The surface that the binder covered on its target, a carrier domain-containing protein from Actinopolyspora, was a mostly helical patch of leucine, isoleucine and valine side chains. Several basic residues, an aspartate and a glycine–serine pair at the start of a helix bordered it.

Target sequence: MTPASTFEERRTVPDLETLRAADIDERIRRIVEFVCKEMRITLEIPPEEDVDPTQPLHTLGVGSITALRLKRRFELDLLVEMDLVRILRAESVSELSARLALCVEDAPMTASSGTAGTVRDECAE

Starting minibinder, 66 residues: SPGELSPEELEEMLEIYNEIMEDLEKYRDEPDYRELAEEAISDLASRFPNYTPLIYALYRAYIASQ

Computed backbone of the complex, before any changes:
Amino acid sequence: MTPASTFEERRTVPDLETLRAADIDERIRRIVEFVCKEMRITLEIPPEEDVDPTQPLHTLGVGSITALRLKRRFELDLLVEMDLVRILRAESVSELSARLALCVEDAPMTASSGTAGTVRDECAE
Amino acid sequence: SPGELSPEELEEMLEIYNEIMEDLEKYRDEPDYRELAEEAISDLASRFPNYTPLIYALYRAYIASQ
């Protein structure tokens, strides 16, 4: 009965230049939308159910493997490295997204060296 | 602590290790679950470097029991 594809929403890559140009409140809001969308895809949350960004991640079903998949998306789409433990212990999507918003500000826009280089966890500062 | 193993840090590490192993069982059917599990264990060892040998000893025992 279930279709072969379990991901009904298409992933979209956020525009980092737009995120970096936005003020902090707008940047956080956009990252909340990104994280919620990725969680919906990864956790196969039905489209009629929204992700409440104020709930603790564990109440939304985020375990270690799901958190690792989110970590991979943060590295690929936002060019930000965030420790697995920090994702697992995040108090909410909102809290995690605020931290990501600060990390995106620190990630330089480098097309050649940045893609070959190592993404560091500099936002832990 | 200088070369000392903190009971609080050990308890925290074991809690996260058990969460990883419990979650691993939920994802056994995923095609990349073993690579994900090993990556999670590696991340845990990096977070708790004083416990790296213990973490891998626990993981090897788990694998051997499979």
């Amino acid at each position: 009965m279930t279709p072969a594809s379990t991901f009904e929403e298409r992933r979209t890559v956020p525009d980092l230049e737009t995120l970096r140009a936005a003020d902090i409140d707008e940047r956080i809001r956009r990252i909340v939308e990104f994280v919620c969308k990725e969680m919906r895809i990864t956790l196969e949350i039905p489209p009629e159910e929204d992700v409440d960004p104020t709930q603790p991640l564990h109440t939304l079903g985020v375990g270690s493997i799901t958190a690792l998949r989110l970590k991979r998306r943060f590295e690929l789409d936002l060019l930000v490295e965030m420790d697995l433990v920090r994702i697992l212990r995040a108090e909410s999507v909102s809290e995690l997204s605020a931290r990501l918003a600060l990390c995106v500000e620190d990630a330089p826009m480098t097309a050649s060296s940045g893609t070959a280089g190592t993404v560091r966890d500099e936002c832990a500062e | 602590s200088p070369g000392e193993l903190s009971p609080e840090e050990l308890e925290e590490m074991l809690e996260i290790y058990n969460e990883i192993m419990e979650d691993l069982e939920k994802y056994r059917d995923e095609p990349d679950y073993r690579e994900l599990a090993e990556e999670a264990i590696s991340d845990l060892a990096s977070r708790f470097p004083n416990y790296t040998p213990l973490i891998y000893a626990l993981y090897r025992a788990y694998i051997a029991s499979q």

All structures and binding outcomes described here were predictions, with no experimental measurements behind them.

In the starting model, the binder's first helix laid Ile16 against target Val85, Ile20 against Ser64 and Tyr27 against Ile65, while its Asp23 hydrogen-bonded to the target backbone at Ser64 and Ile65. From the second helix, Leu36 met target Ile65, Leu68 and Arg72, Glu39 formed a salt bridge with Arg72, and Asp43 rested on Leu84. Each step applied mutations to the best design so far, called the incumbent.

The first step, I16W with L36V, gave a better predicted binder. Where Ile16 had touched only target Val85, the broad indole of Trp16 also reached Leu88 and Arg89. Val36, shorter than leucine, merely grazed target Ile65 and Leu68. The added coverage at position 16 probably outweighed that loss, although the mutations were not tested separately. Both were carried forward.

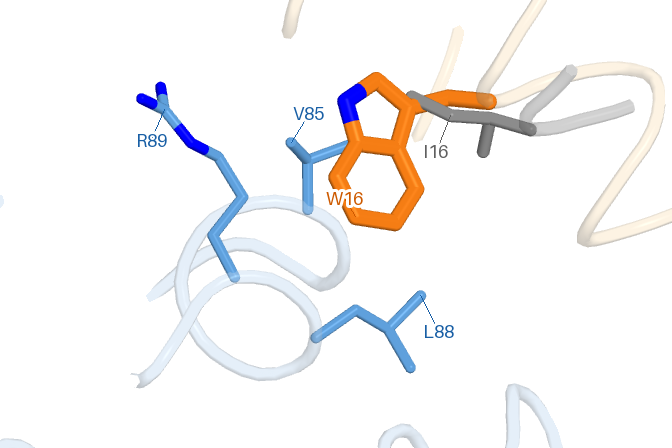
I16W beside target Val85, Leu88 and Arg89, with the old side chain in gray, the new one in orange and target residues in blue. Dashes in these pictures mark polar contacts in a single prediction; only those that persist from model to model count as bonds in the text.

With E39R and A40M in step two, predicted affinity decreased sharply. Binder Glu39 had lain against target Leu68 and paired with Arg72, whereas Ala40 had only brushed Leu68 and Leu84. The variant could not be placed reliably, so any explanation was an inference: arginine would face a like charge, and methionine might crowd the interface.

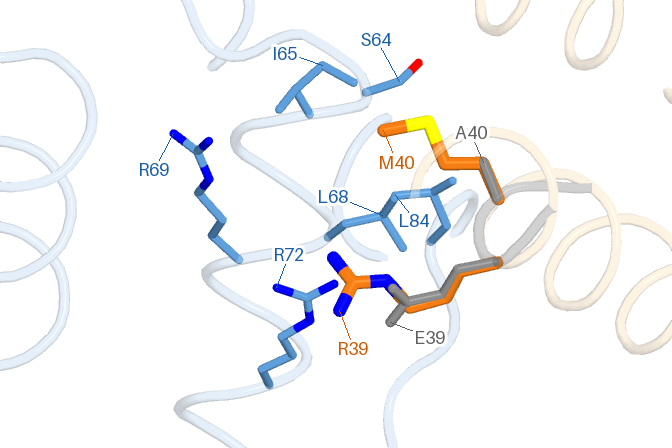
A40M and E39R overlaid on the incumbent's pose, near target Leu68, Arg72 and Leu84.

Step three combined E39Y with R47H and produced a much poorer predicted binder. In the incumbent, Glu39 had formed a salt bridge with target Arg72, and binder Arg47 another with target Asp83. No dependable complex emerged, but neither tyrosine nor a mostly neutral histidine would preserve those charge pairs.

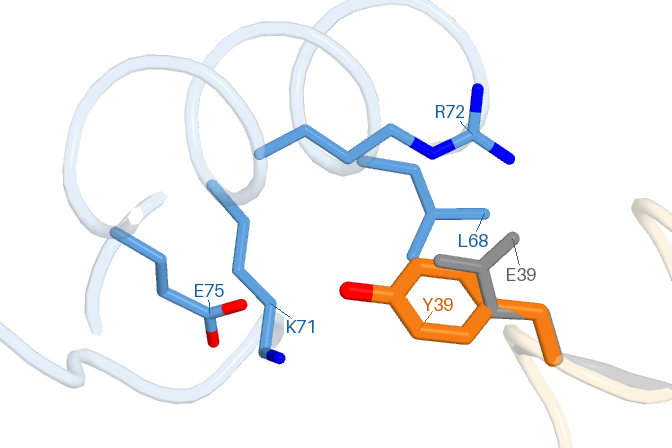
E39Y superimposed on the incumbent's pose, with target Leu68, Lys71, Arg72 and Glu75.

Y27H and D43S, in step four, were expected to reduce affinity greatly. Binder Tyr27 had touched target Ile65 and hydrogen-bonded to Arg69. Binder Asp43 had nestled against target Lys71, Asp83 and Leu84, pairing with the lysine's charge and hydrogen-bonding to the leucine's backbone. With the variant's position uncertain, either mutation could have been responsible.

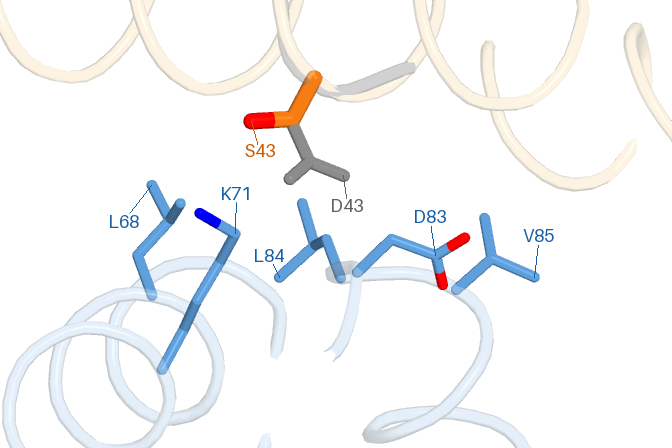
D43S laid onto the incumbent's pose, among target Leu68, Lys71, Asp83, Leu84 and Val85.

Step five introduced I20G and D43Y, and predicted affinity decreased steeply. Both original side chains had contacted target Leu84. Glycine would remove hydrophobic bulk and could loosen the first helix, while tyrosine would put a large neutral ring where a small carboxylate had fitted. There was no trustworthy pose against which to check either idea.

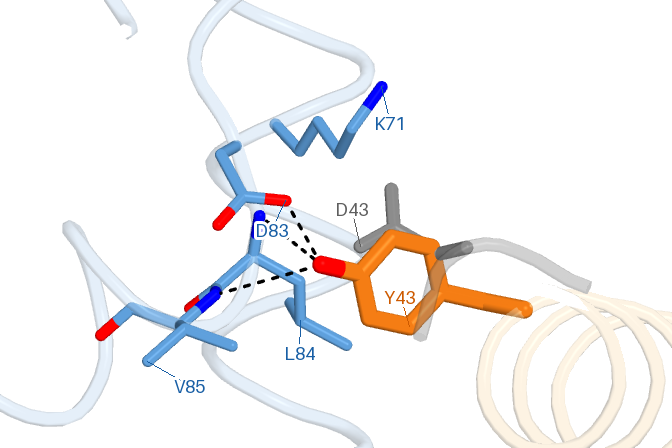
D43Y with target Lys71, Asp83, Leu84 and Val85.

Pairing E25A with D43S in step six made a far poorer predicted binder, with no well-defined binding mode. Because binder Glu25 had made no steady contact with the target, suspicion fell on the loss of Asp43 and its salt bridge to target Lys71.

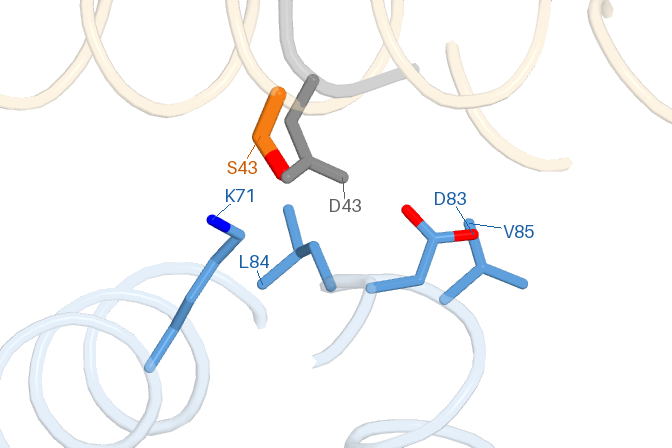
D43S beside target Lys71, Asp83, Leu84 and Val85.

In step seven, L24E and F48K brought a large decrease in predicted affinity. Binder Leu24 had only skimmed target Ile65, and Phe48 likewise Val85, so the old contacts explained little, and new ones could not be assigned. Replacing hydrophobic residues with charged ones may have disturbed the binder's own packing.

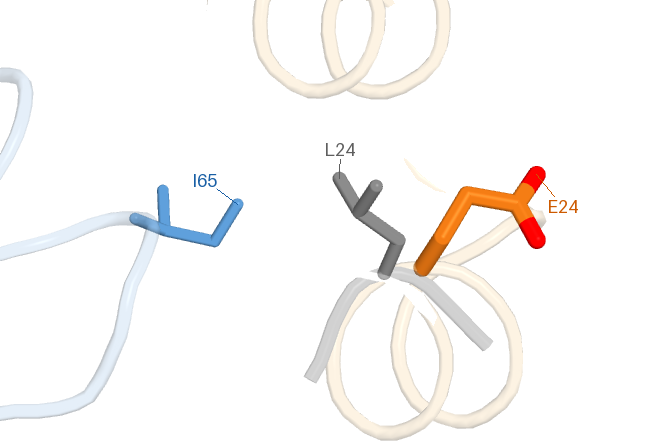
L24E overlaid on the incumbent's pose, next to target Ile65.

Step eight, S1P with D43S, was expected to reduce affinity severely and left the binder's placement unresolved. Ser1, at the binder's amino terminus, had no lasting target contact. D43S had now fared badly with different partners, which strengthened the inference that the aspartate mattered.

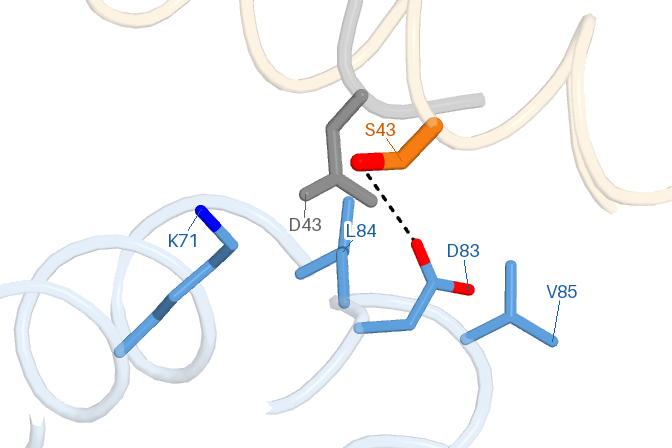
D43S and the surrounding target residues Lys71, Asp83, Leu84 and Val85.

V36Y and E39Q yielded a poorer predicted binder in step nine. Tyr36 lay against target Ile65, Leu68 and Arg69 and hydrogen-bonded to the arginine, though binder Tyr27 lost its own bond to that residue. Gln39 still touched target Leu68 but, being neutral, gave up the salt bridge with Arg72. These polar losses may have cost more than the added packing returned.

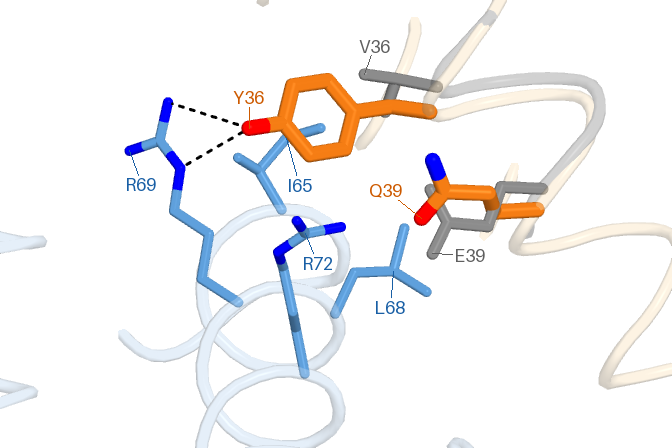
V36Y and E39Q facing target Ile65, Leu68, Arg69 and Arg72.

When step ten combined Y27H with V36Y, predicted affinity increased. Tyr36 covered target Ile65 and Leu68, which valine had scarcely reached, and hydrogen-bonded to Arg69. His27 kept the Ile65 contact without bonding to Arg69. Elsewhere, binder Ile20 gained contact with target Leu88 and a backbone hydrogen bond to Ser64, and binder Leu24 settled against Ser64. The contrast with step nine suggested that Tyr36 was useful when Glu39 remained, although His27 may also have contributed. Both mutations entered the incumbent.

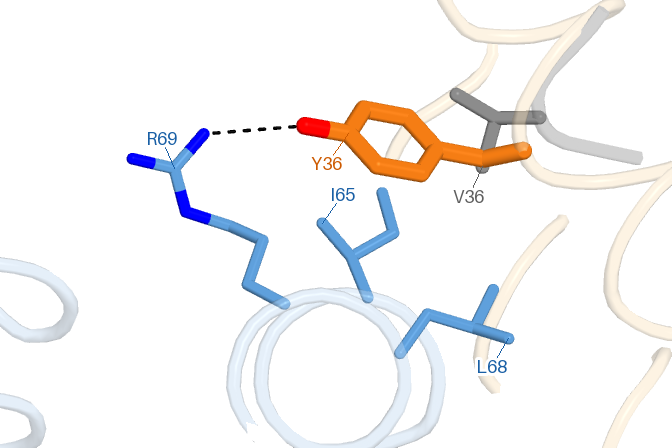
V36Y with target Ile65, Leu68 and Arg69.

Step eleven tried Y36L with A45R, a pair expected to reduce affinity. Leu36 retained the contacts with target Ile65 and Leu68 but had no hydroxyl to offer Arg69. Binder position 45 stayed clear of the target. New salt bridges from binder Glu30 and Asp32 to Arg69 apparently did not compensate, and binder Arg47 also lost its contact with target Val85.

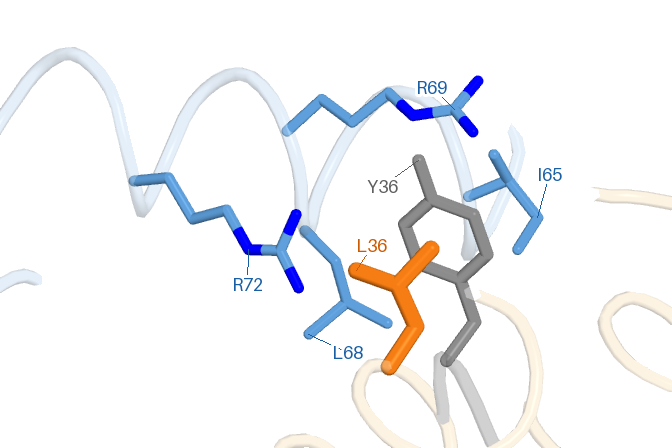
Y36L near target Ile65, Leu68, Arg69 and Arg72.

After M21F and D43S in step twelve, predicted affinity decreased. Binder position 21 made no steady target contact in either form. Ser43 still touched target Leu84 and bonded to its backbone, but the salt bridge to Lys71 disappeared, as did that between binder Arg47 and target Asp83. Serine thus seemed able to do only part of the aspartate's work.

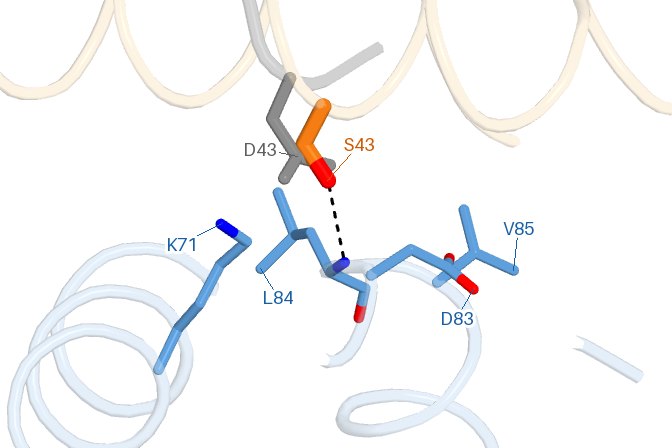
D43S shown against target Lys71, Asp83, Leu84 and Val85.

The variant of step thirteen, carrying L5P and Y36L, was a poorer predicted binder. Position 5 lay in a binder loop that did not engage the target, and the only contact lost was the hydrogen bond from Tyr36 to target Arg69. Together with step eleven, this suggested that hydrophobic packing alone did not match what tyrosine supplied.

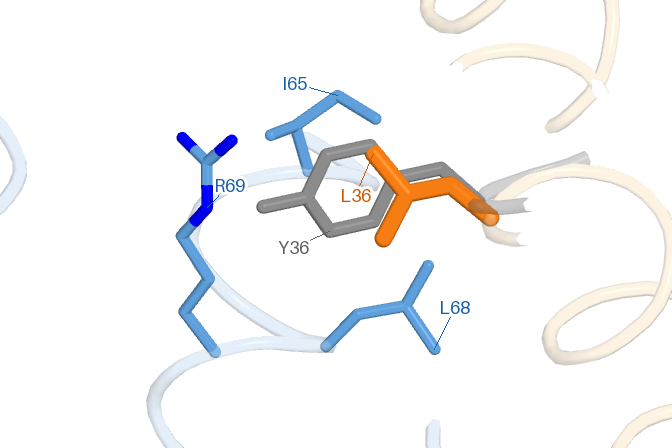
Y36L beside target Ile65, Leu68 and Arg69.

Step fourteen made A40Q and D43I, and predicted affinity decreased greatly. No convincing arrangement of the complex was found. Isoleucine could reproduce neither the salt bridge from Asp43 to target Lys71 nor its hydrogen bond to Leu84, and glutamine may have been too large for the space by target Leu68 and Leu84.

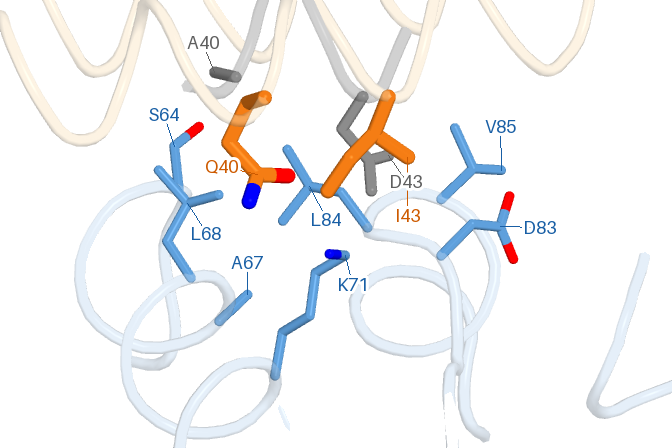
D43I and A40Q superimposed on the incumbent's pose, near target Leu68, Lys71, Asp83 and Leu84.

A40S and D43E, in step fifteen, gave a much poorer predicted binder whose pose was uncertain. Glutamate kept the charge of Asp43, but its extra methylene may have carried the carboxylate past the point where it could engage both target Lys71 and the Leu84 backbone. A polar serine beside the target's leucines could also have been at fault.

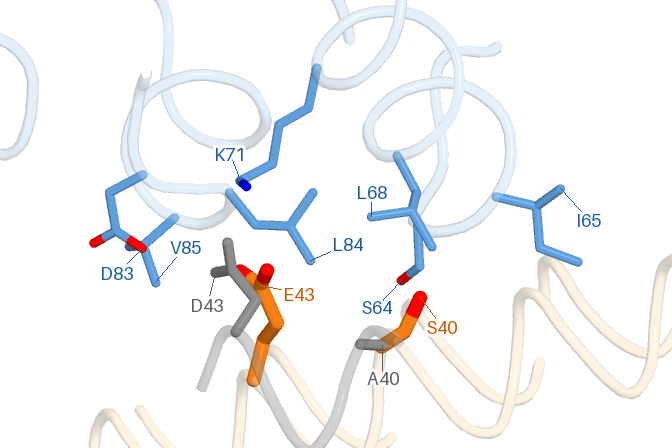
D43E and A40S with target Leu68, Lys71, Asp83 and Leu84.

In step sixteen, W16H with A40P was expected to reduce affinity substantially. The variant's contacts could not be established, but histidine would cover less of target Val85, Leu88 and Arg89 than tryptophan had, and proline would probably distort the binder's second helix.

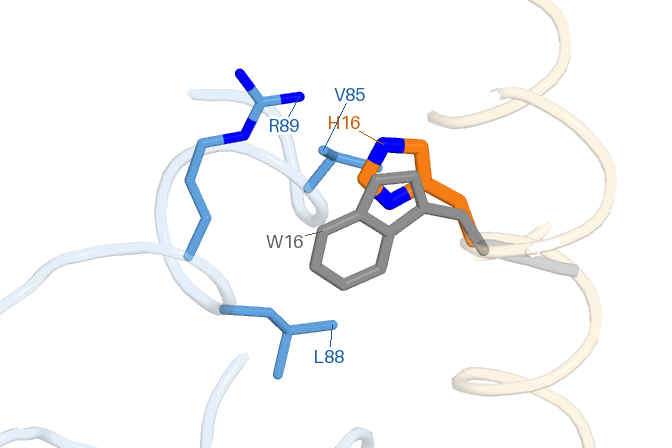
W16H laid onto the incumbent's pose, beside target Val85, Leu88 and Arg89.

Step seventeen introduced E22G and S42R, which together were expected to enhance affinity. Neither binder position held a steady target contact before or after, so the contacts did not explain the gain. Both mutations were carried forward.

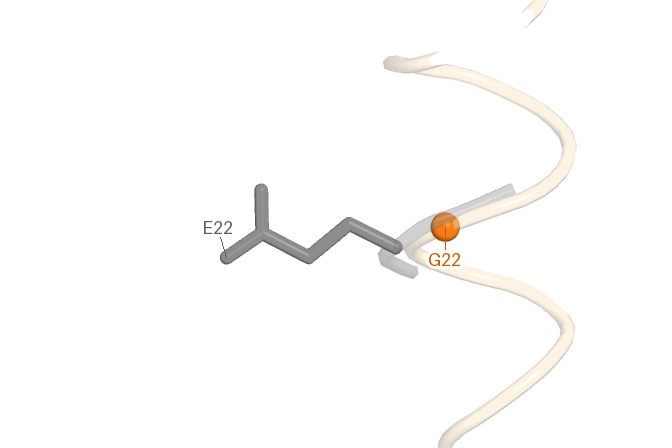
E22G on the binder, with no target residue close enough to be drawn.

With I20T and D23E in step eighteen, predicted affinity decreased markedly, and no reliable pose remained. Binder Ile20 had rested on target Leu84 and Leu88, while Asp23 had fitted against Gly63 and Ser64 and bonded to the serine's backbone. Threonine would offer less hydrophobic surface, and glutamate might overshoot that backbone site.

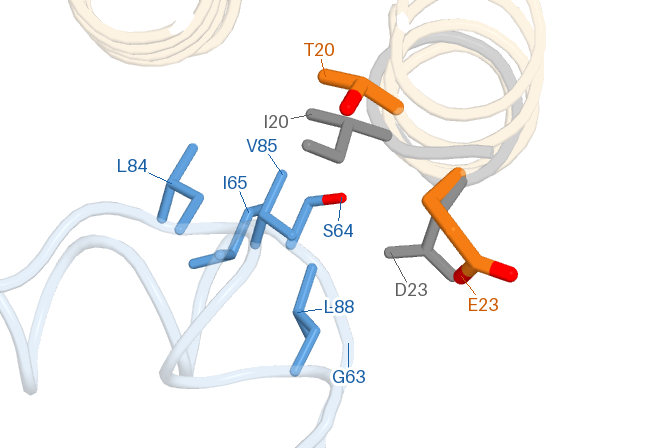
D23E and I20T overlaid on the incumbent's pose, with target Gly63, Ser64, Leu84 and Leu88.

The best design was therefore the incumbent from step seventeen, which differed from the start by I16W, E22G, Y27H, L36Y and S42R. It was a far better predicted binder than the starting design, and its interface was modelled with confidence.

Final sequence: SPGELSPEELEEMLEWYNEIMGDLEKHRDEPDYREYAEEAIRDLASRFPNYTPLIYALYRAYIASQ

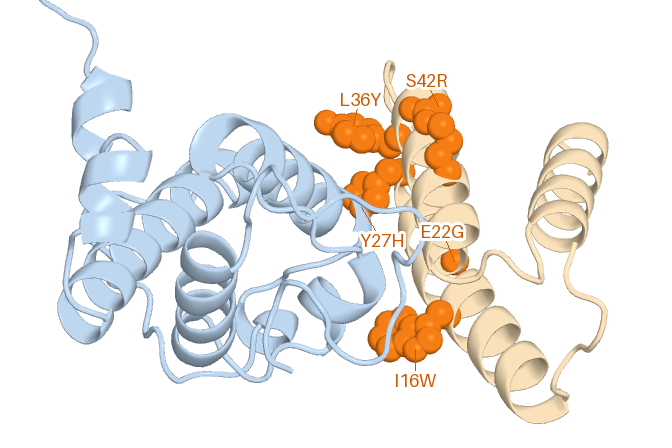
The whole final complex, with the target in pale blue, the binder in pale orange and side chains that differ from the start as orange spheres.

The predictions favored a binder that covered the target's hydrophobic patch with substantial side chains. On the first helix, this meant tryptophan at position 16 over target Val85, Leu88 and Arg89, isoleucine at 20 against Leu84 and Leu88, and binder Leu24 and His27 beside Ile65. On the second, tyrosine at 36 was preferred to leucine, probably because it combined packing with a hydrogen bond to target Arg69.

Around that patch, the predictions favored polar groups of matching charge and reach: binder Asp23 at the backbone of target Ser64, Glu39 opposite Arg72, Arg47 opposite Asp83 and, on the most repeated evidence, Asp43 between Lys71 and the Leu84 backbone. They argued against neutralizing or reversing those charges, lengthening the aspartates, shrinking the side chains at binder positions 16 and 20, charging positions 24 and 48, or replacing the small Ala40. Since every step changed two residues, each of these preferences remained an inference from paired mutations.